Editing an antibody Fv against a VapC family toxin

The antibody covered two helical stretches and their adjoining loops on a type II toxin-antitoxin system VapC family toxin from the DPANN group. This surface combined hydrophobic side chains, charged groups and exposed backbone.

Target sequence: MPILLDASFILAVDNERDIHHNKTPNAWIKIANGEYGQYFISDYIFDEISGVSLRKIGKEKTLNLCQRIIHDVPIINIDQHMFDEAWKIFTKTKLNLSFTDCTNIVLLKLINSKNIATFDKAFKEIKEINVIC

Starting Fv: VH: EVQLQESGPSLVKPSQTLSLTCSVTGDSISQYIWSWIRKFPGNKLEYMGYILGLGNILYHPSLKSRISITRDTSKNQYYLQLNSVTTEDTATYYCARGIGEYWGQGTSVTVSS VL: DIVLTQSPATLSVTPGDSVSLSCRASQSGSKGYHWYQQKSHESPRLLIKYASERASGIPSRFSGSGSGTDFTLSINSVETEDFGMYFCQQMDYWTTTFGGGTKLEIK

In silico complex, binder last:
């Protein structure tokens, strides 16, 4: 069963100064061992990573991170169908989920997985999702 | 099922570079941890290093000045180079995935004149 | 650098005995500690991962425990097939090393 890597998780792994960095060793080593099969991101997650990284660590380091992601991590495009389903979730949920968070829920369902690596606590309130952090 | 196979020379002369290849089937090497481990005469294991996704590489500190681990994802292979070998580098060399749920069969390398 | 000290170096037992093998780390770390068995002319076999989780296909007589700097592999009622070398390994995101090994041999 594969695992979706959220932006908060990848940013924490990459940046020593991230407040979650010291929490990542156990989770990342298990993911990298293949305990959850293959890991993936969406293009929305990539957009978030690149934007946040550019603001925090500058262009040169962001290019390095993004190039490593492009090389190693499958990126699934969010199409119109996934967008529409995420919009339905966004309009109905009482949880504090961003639209990108809602696309993560849709993507997990599409790939028949429950597993997400994230530090976003809102996902822990979702019954069918297994949060790895 | 993931399978790993080591290949390379069985005899290397002192001061030369030892080069080994690990060929992988059953998974893409673009993900997970891919390791080189060696067993010395006398049954001592040494974790030489690993490469994993997102460009993370770790080398054993004692080898850091002369080891290189690289990969070619298009061939699904990863490589060990160990420079300036001596007779003390004589060992059985293993490639392994992750924490060692999958190991290659090992390849014996002798360093001698 | 983390140094793993395994003790005893050799443990002589009779089949049916229960034993504990020790791995002590020079400094505290995560639970990225793993145990391997290696018999002559074979590749190592993963027994315990993450200090206490049995690897797939490993008999229930093997168990792991510990935290901080002290880790233990327990074998309940040693069988004749269990004799060989046992290694602990520390492997986390920033460090990896093997202990020196414990030889489990027939008395």
């Amino acid at each position: 069963m594969p695992i979706l890597l959220d932006a908060s998780f990848i940013l924490a792994v990459d940046n020593e100064r991230d407040i979650h960095h010291n929490k990542t060793p156990n989770a990342w080593i298990k993911i990298a061992n293949g305990e959850y099969g293959q890991y993936f991101i969406s293009d929305y997650i990539f957009d978030e990573i690149s934007g946040v990284s550019l603001r925090k660590i500058g262009k040169e380091k962001t290019l390095n991170l993004c190039q490593r992601i492009i090389h190693d991590v499958p990126i699934i495009n969010i199409d119109q169908h996934m967008f529409d389903e995420a919009w339905k979730i966004f309009t109905k949920t009482k949880l504090n989920l961003s639209f990108t968070d809602c696309t993560n829920i849709v993507l997990l369902k599409l790939i028949n997985s429950k597993n997400i690596a994230t530090f976003d606590k809102a996902f822990k309130e979702i019954k069918e999702i297994n949060v790895i952090c | 099922e993931v399978q790993l196979q080591e290949s390379g020379p069985s005899l290397v002369k002192p001061s030369q570079t030892l080069s080994l290849t690990c060929s992988v089937t059953g998974d893409s090497i673009s993900q997970y941890i891919w390791s080189w481990i060696r067993k010395f005469p006398g049954n001592k294991l040494e974790y030489m290093g690993y490469i994993l996704g997102l460009g993370n590489i770790l080398y054993h500190p004692s080898l850091k000045s002369r080891i290189s681990i690289t990969r070619d994802t298009s061939k699904n292979q990863y490589y060990l180079q160990l420079n300036s070998v001596t007779t003390e580098d004589t060992a059985t060399y293993y490639c392994a995935r992750g924490i060692g749920e999958y190991w290659g069969q090992g390849t014996s390398v002798t360093v001698s004149s | 650098d983390i140094v793993l000290t395994q003790s005893p170096a050799t443990l002589s037992v009779t089949p049916g005995d229960s034993v504990s093998l020790s791995c002590r780390a020079s400094q505290s770390g995560s639970k990225g500690y793993h145990w391997y068995q290696q018999k002559s002319h074979e590749s190592p076999r993963l027994l315990i991962k993450y200090a206490s989780e049995r690897a797939s296909g490993i008999p229930s007589r093997f168990s792991g425990s510990g935290s901080g700097t002290d880790f233990t592999l327990s074998i309940n009622s040693v069988e004749t097939e269990d004799f060989g070398m046992y290694f602990c390994q520390q492997m986390d995101y920033w460090t990896t090393t093997f202990g020196g090994g414990t030889k489990l041999e027939i008395k």

All structures and binding effects described here were predicted by a model, and none was measured in an experiment. H: and L: mark the antibody's heavy and light chains, and residues without a prefix belong to the target. Numbering runs sequentially along each chain rather than following an antibody scheme. Each mutant was built from and compared with the working design, the best one so far.

1. H:Y32F/H:G98D gave a large predicted loss. H:Y32 had rested against A32, G34 and G37 and hydrogen-bonded to the Q38 backbone, while H:G98 had grazed N33. The mutant could not be placed reliably on the target. Removing the hydroxyl or adding a charge where there had been no side chain may have been responsible.

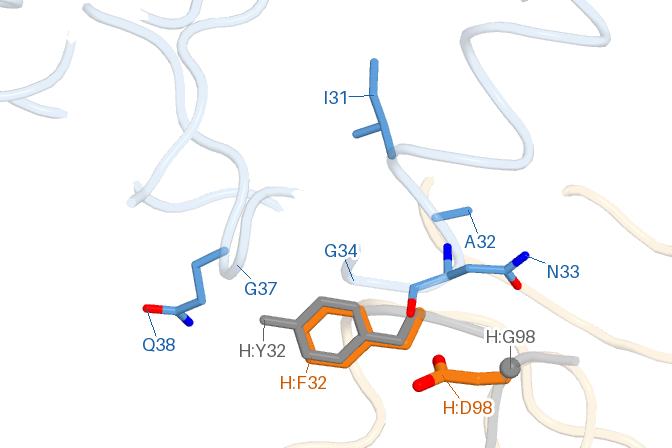
H:Y32F/H:G98D near target A32, N33, G34, G37 and Q38, with old side chains gray, new ones orange and target residues blue. The close-ups each come from a single predicted structure, whose polar contacts are dashed; the description keeps to bonds found in a majority of the models.

2. L:Y93L came out ahead in the prediction and became the working design. Leucine at this CDR-L3 position lay against P25 and W28 as tyrosine had, suggesting that the hydrophobic patch did not require an aromatic partner. Elsewhere, H:Y32 lost contact with A32. These contacts did not explain the gain.

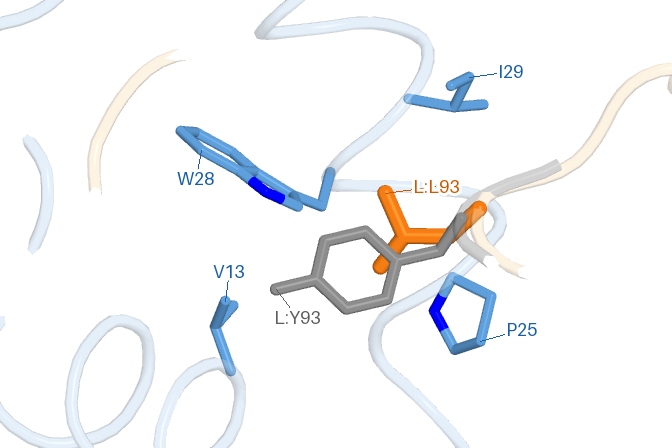
L:Y93L beside target P25, W28 and I29.

3. H:Q31F/H:G98Q was predicted to destabilize the complex strongly. In CDR-H1, phenylalanine kept contact with Q38 and Y39 and reached P74, but lacked glutamine's hydrogen bond to the Y39 backbone. H:Q98 only brushed N33. The antibody shifted, and the backbone hydrogen bond between H:I33 and A32 disappeared, so extra packing apparently did not repay the lost polar contacts.

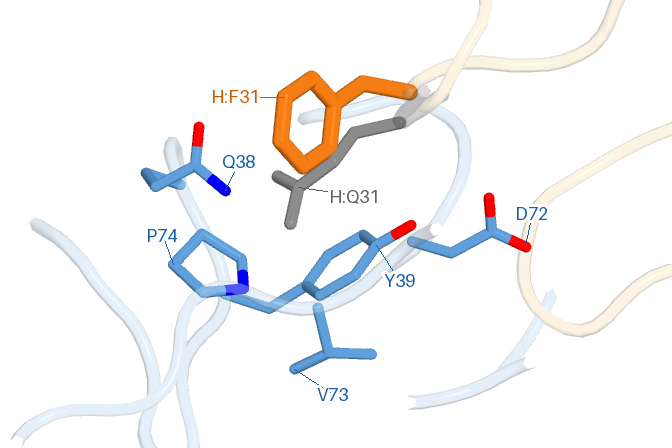
H:Q31F beside target Q38, Y39 and P74.

4. H:L54R fell far behind in the prediction. The CDR-H2 leucine had nestled against W28 and I69, with its backbone hydrogen-bonded to R68 and D72. No dependable pose emerged for the mutant. With the rest of the loop unchanged, arginine may have left that hydrophobic surface without a suitable partner.

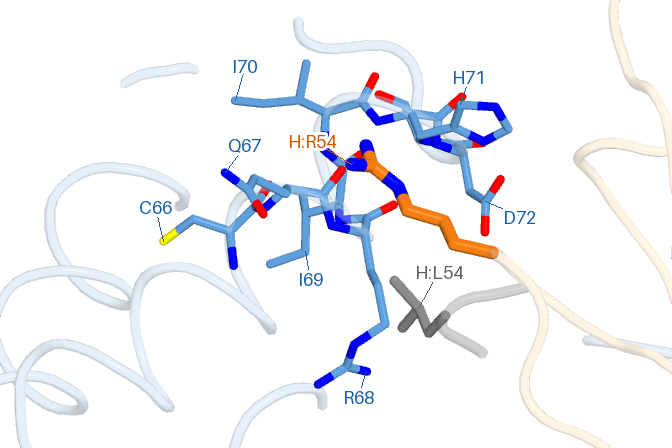
H:L54R laid onto the earlier pose, near target R68, I69, H71 and D72.

5. H:Y32W/H:L54V produced a large predicted loss. Tyrosine had lain against G34 and G37, and leucine against W28 and I69. Tryptophan may have been too bulky for the first site, or valine too short for the second, but the mutant's placement was too uncertain to tell.

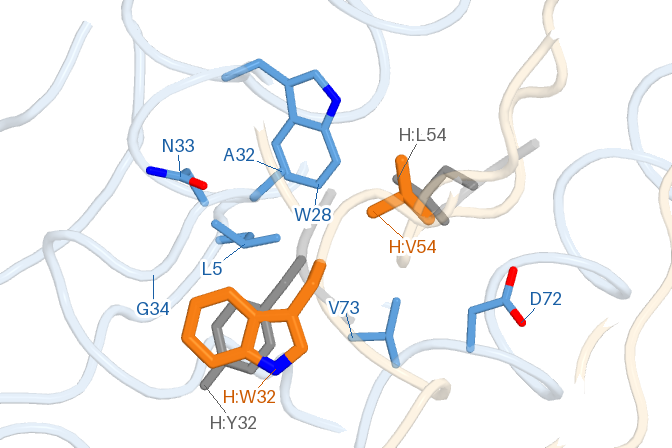
H:Y32W/H:L54V near target W28, A32, G34 and D72.

6. H:G98D/L:E53V came out far behind in the prediction. Replacing L:E53 in CDR-L2 removed a negative charge near E35, which should have eased repulsion, yet no credible binding arrangement was found. H:G98D, beside N33, was shared with mutant 1 and was therefore a suspect, although it was never tested alone.

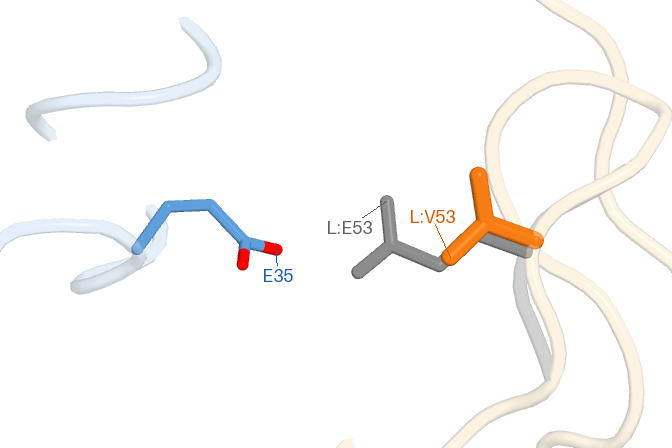
L:E53V laid onto the earlier pose, near target E35.

7. For L:S30D/L:K49T, the prediction was a large loss. Aspartate in CDR-L1 skimmed N26 much as serine had. Threonine, however, gave up the salt bridge from framework residue L:K49 to E35, and L:Y50 lost its hydrogen bond to N33. The missing charge pair seemed the likelier cause, though the edits were not separated.

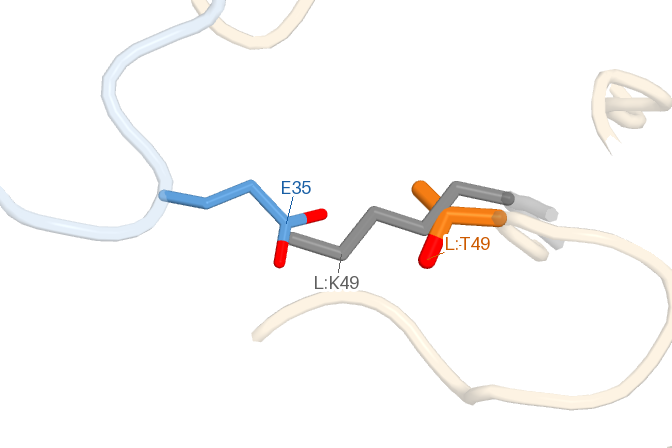
L:K49T beside target E35.

8. H:L54R/H:G55F brought a predicted gain, and both edits were carried forward. Glycine had scarcely reached the target, whereas H:F55 lay against R68, I69, D72 and V73. Arginine left leucine's W28 and I69 site to lie along R68 and H71, hydrogen-bonding to H71 and keeping the backbone bond to D72. Since H:L54R alone had fared badly, phenylalanine probably made it viable by taking over the hydrophobic role.

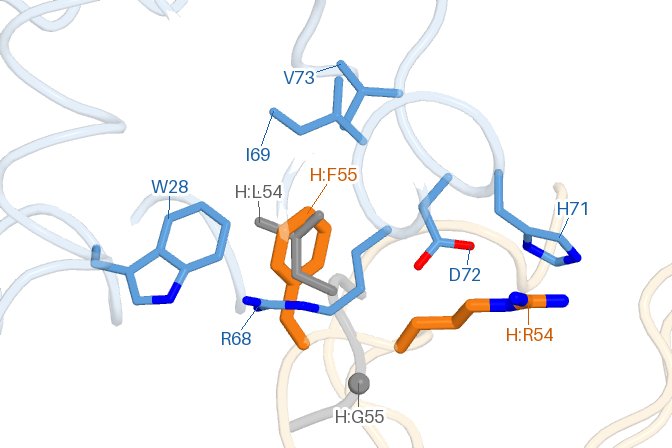
H:L54R/H:G55F near target W28, R68, I69, H71, D72 and V73, with the old binder laid onto the new pose.

9. H:G53N/H:F55H was predicted to destabilize the complex severely. H:G53 had sat at the edge of D72, and H:F55 had covered I69 and V73. The mutant had no trustworthy pose. Asparagine may have crowded the loop, or the more polar histidine may have suited the hydrophobic patch poorly.

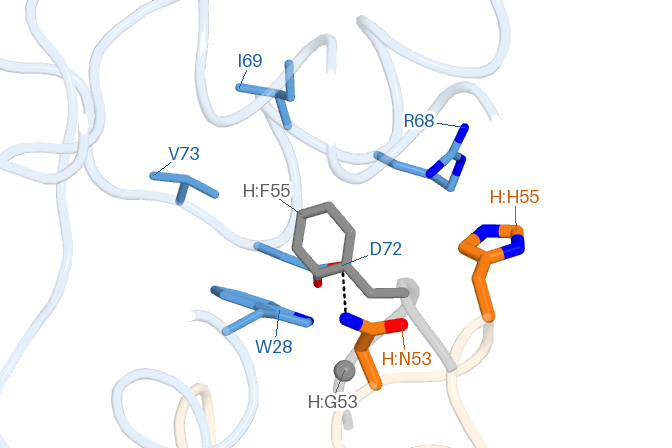
H:G53N/H:F55H near target R68, I69, D72 and V73.

10. H:R54I/H:G98S led to a large predicted loss. Isoleucine settled against W28, D72 and V73 but gave up arginine's hydrogen bond to H71. Serine gained a hydrogen bond to the N33 backbone, while H:Q31 lost its bond to D72 and H:Y32 its contacts with Y39. The new contacts apparently did not make up for those lost.

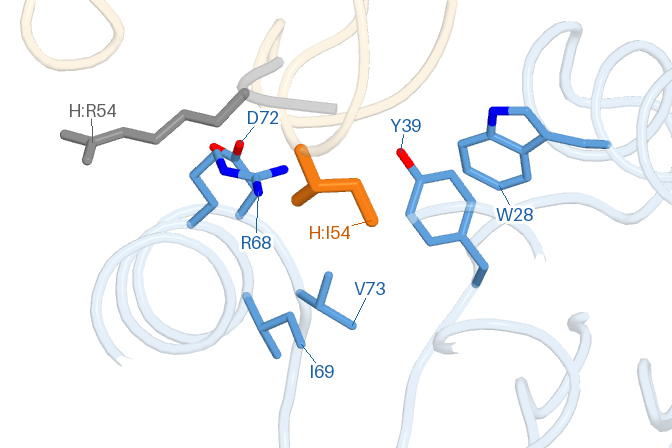
H:R54I near target W28, R68, D72 and V73, with the old binder laid onto the new pose.

11. H:R54K came out far behind in the prediction. Lysine retained the positive charge and the hydrogen bonds to H71 and D72, but no longer lay against R68. That was a small visible change for so large an effect; arginine's broad, flat guanidinium group may have mattered beyond its charge.

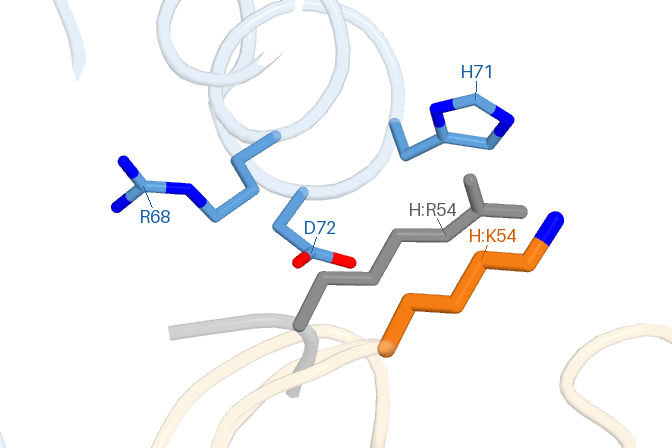
H:R54K beside target R68, H71 and D72.

12. L:Y50L caused a large predicted loss. This CDR-L2 tyrosine had pressed against K30 and E35 and hydrogen-bonded to N33 and E35. The mutant could not be positioned with confidence, plausibly because leucine offered neither the ring nor the hydroxyl that suited this polar site.

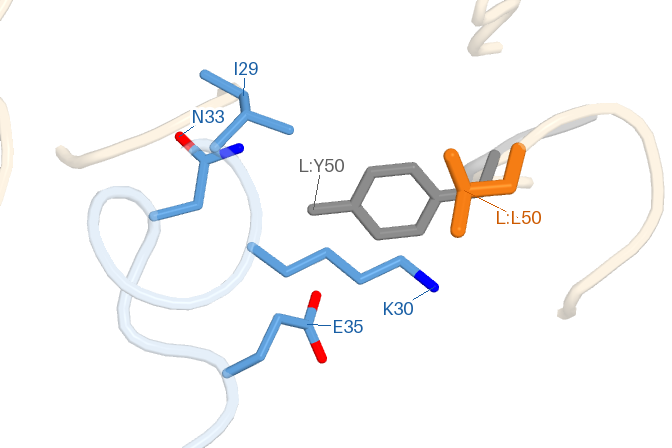
L:Y50L laid onto the earlier pose, near target K30, N33 and E35.

13. H:N56G/H:I99V was predicted to stabilize the complex and became the working design. Neither residue at H:56 made a lasting target contact, and valine in CDR-H3 met N33 as isoleucine had. H:R54 gained packing against D72. Glycine may have let CDR-H2 settle more closely, but neither edit could be credited alone.

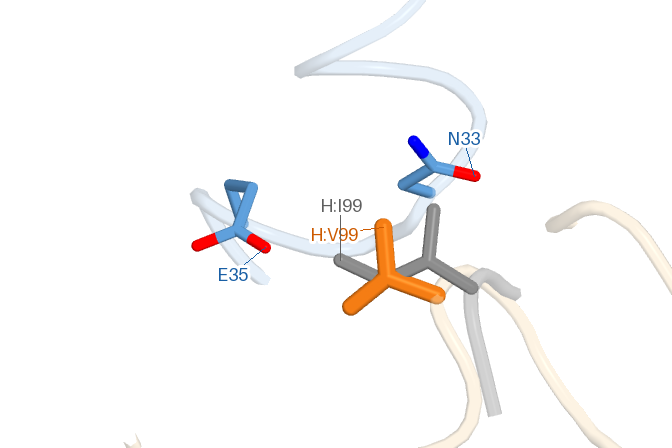
H:I99V beside target N33 and E35.

14. With H:S30T came a large predicted loss. The CDR-H1 serine had only grazed D72, and threonine made no persistent contact. The antibody shifted, and H:F55 lost its packing against D72. The branched side chain may have disturbed how the loops sat on the target.

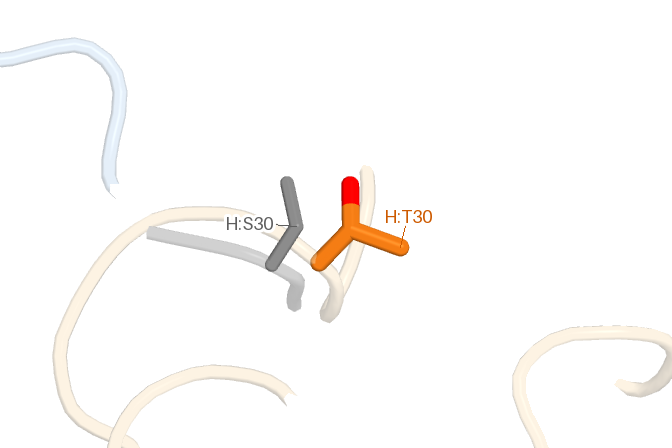
H:S30T, with the old binder laid onto the new pose.

15. H:S30T/L:K31R finished far behind in the prediction. Threonine lightly touched D72, and arginine brushed N26 where lysine had made no stable contact. The pose moved again, costing the H:Q31 hydrogen bond to D72 and the packing of H:Y32 on Y39 and H:R54 on D72. Mutant 14 suggested that threonine was enough to explain the loss.

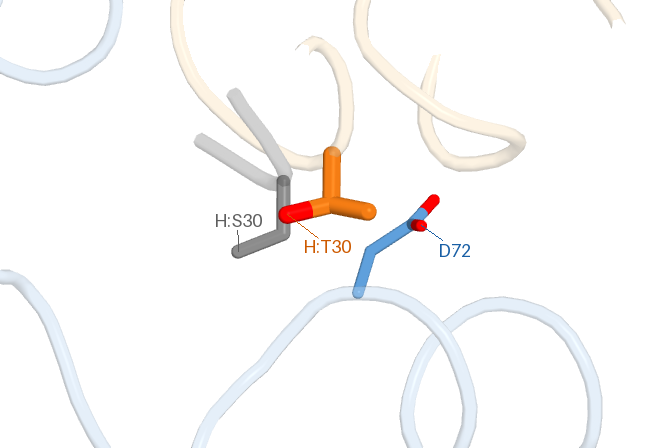
H:S30T beside target D72.

16. L:M91E/L:D92G was predicted to destabilize the complex greatly. These CDR-L3 residues had made only glancing contacts, with N33 and I29 respectively, and the mutant had no reliable pose. The contacts explained little, though a partly buried charge or a looser loop could have contributed.

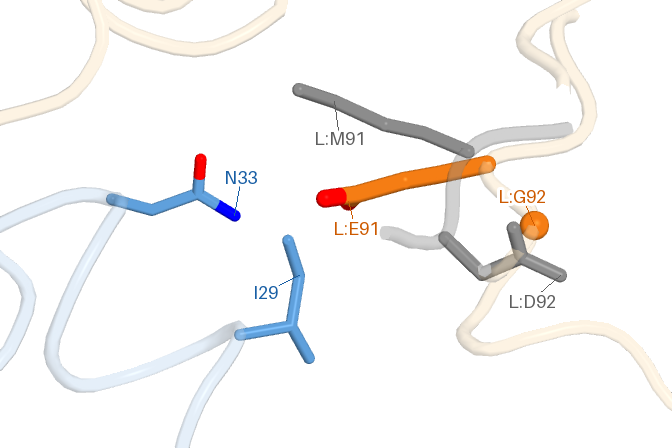
L:M91E/L:D92G laid onto the earlier pose, near target I29 and N33.

Mutant 13 was the best design overall, carrying H:L54R/H:G55F/H:N56G/H:I99V/L:Y93L. It came out far ahead of the starting Fv in the prediction, with a confidently modelled interface.

Final Fv: VH: EVQLQESGPSLVKPSQTLSLTCSVTGDSISQYIWSWIRKFPGNKLEYMGYILGRFGILYHPSLKSRISITRDTSKNQYYLQLNSVTTEDTATYYCARGVGEYWGQGTSVTVSS VL: DIVLTQSPATLSVTPGDSVSLSCRASQSGSKGYHWYQQKSHESPRLLIKYASERASGIPSRFSGSGSGTDFTLSINSVETEDFGMYFCQQMDLWTTTFGGGTKLEIK

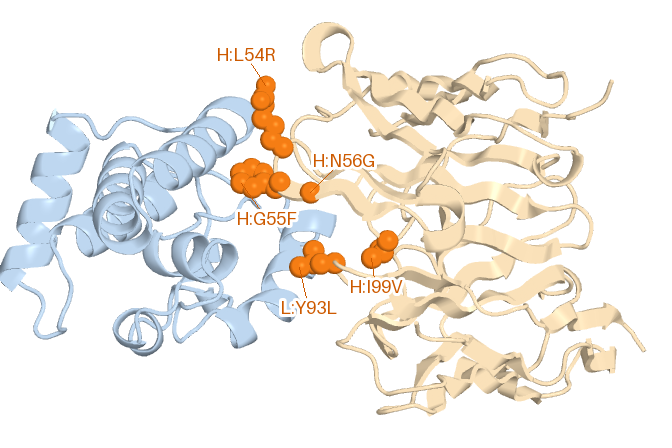
The final complex, with the target pale blue, the binder pale orange and side chains that differ from the start as orange spheres.

For this target, the predictions favored a hydrophobic ring at H:55 over I69 and V73, paired with arginine at H:54 along R68, H71 and D72. They favored keeping H:Q31, H:Y32 and H:I33 hydrogen-bonded to exposed target backbone, and meeting E35 with a positive charge at L:49 and tyrosine at L:50. Leucine at L:93 suited the P25, W28 and I29 patch. H:L52 against W28 and the H:R71 salt bridge to D72 also belonged to the modelled interface, but were never varied.

The predictions disfavored threonine at H:30, leucine at L:50, lysine at H:54, and arginine there without the neighboring phenylalanine. Every mutant that replaced H:G53 or H:G98 also fell far behind, although always alongside another edit, so the predictions supported leaving those glycines in place despite their slight contact with the target.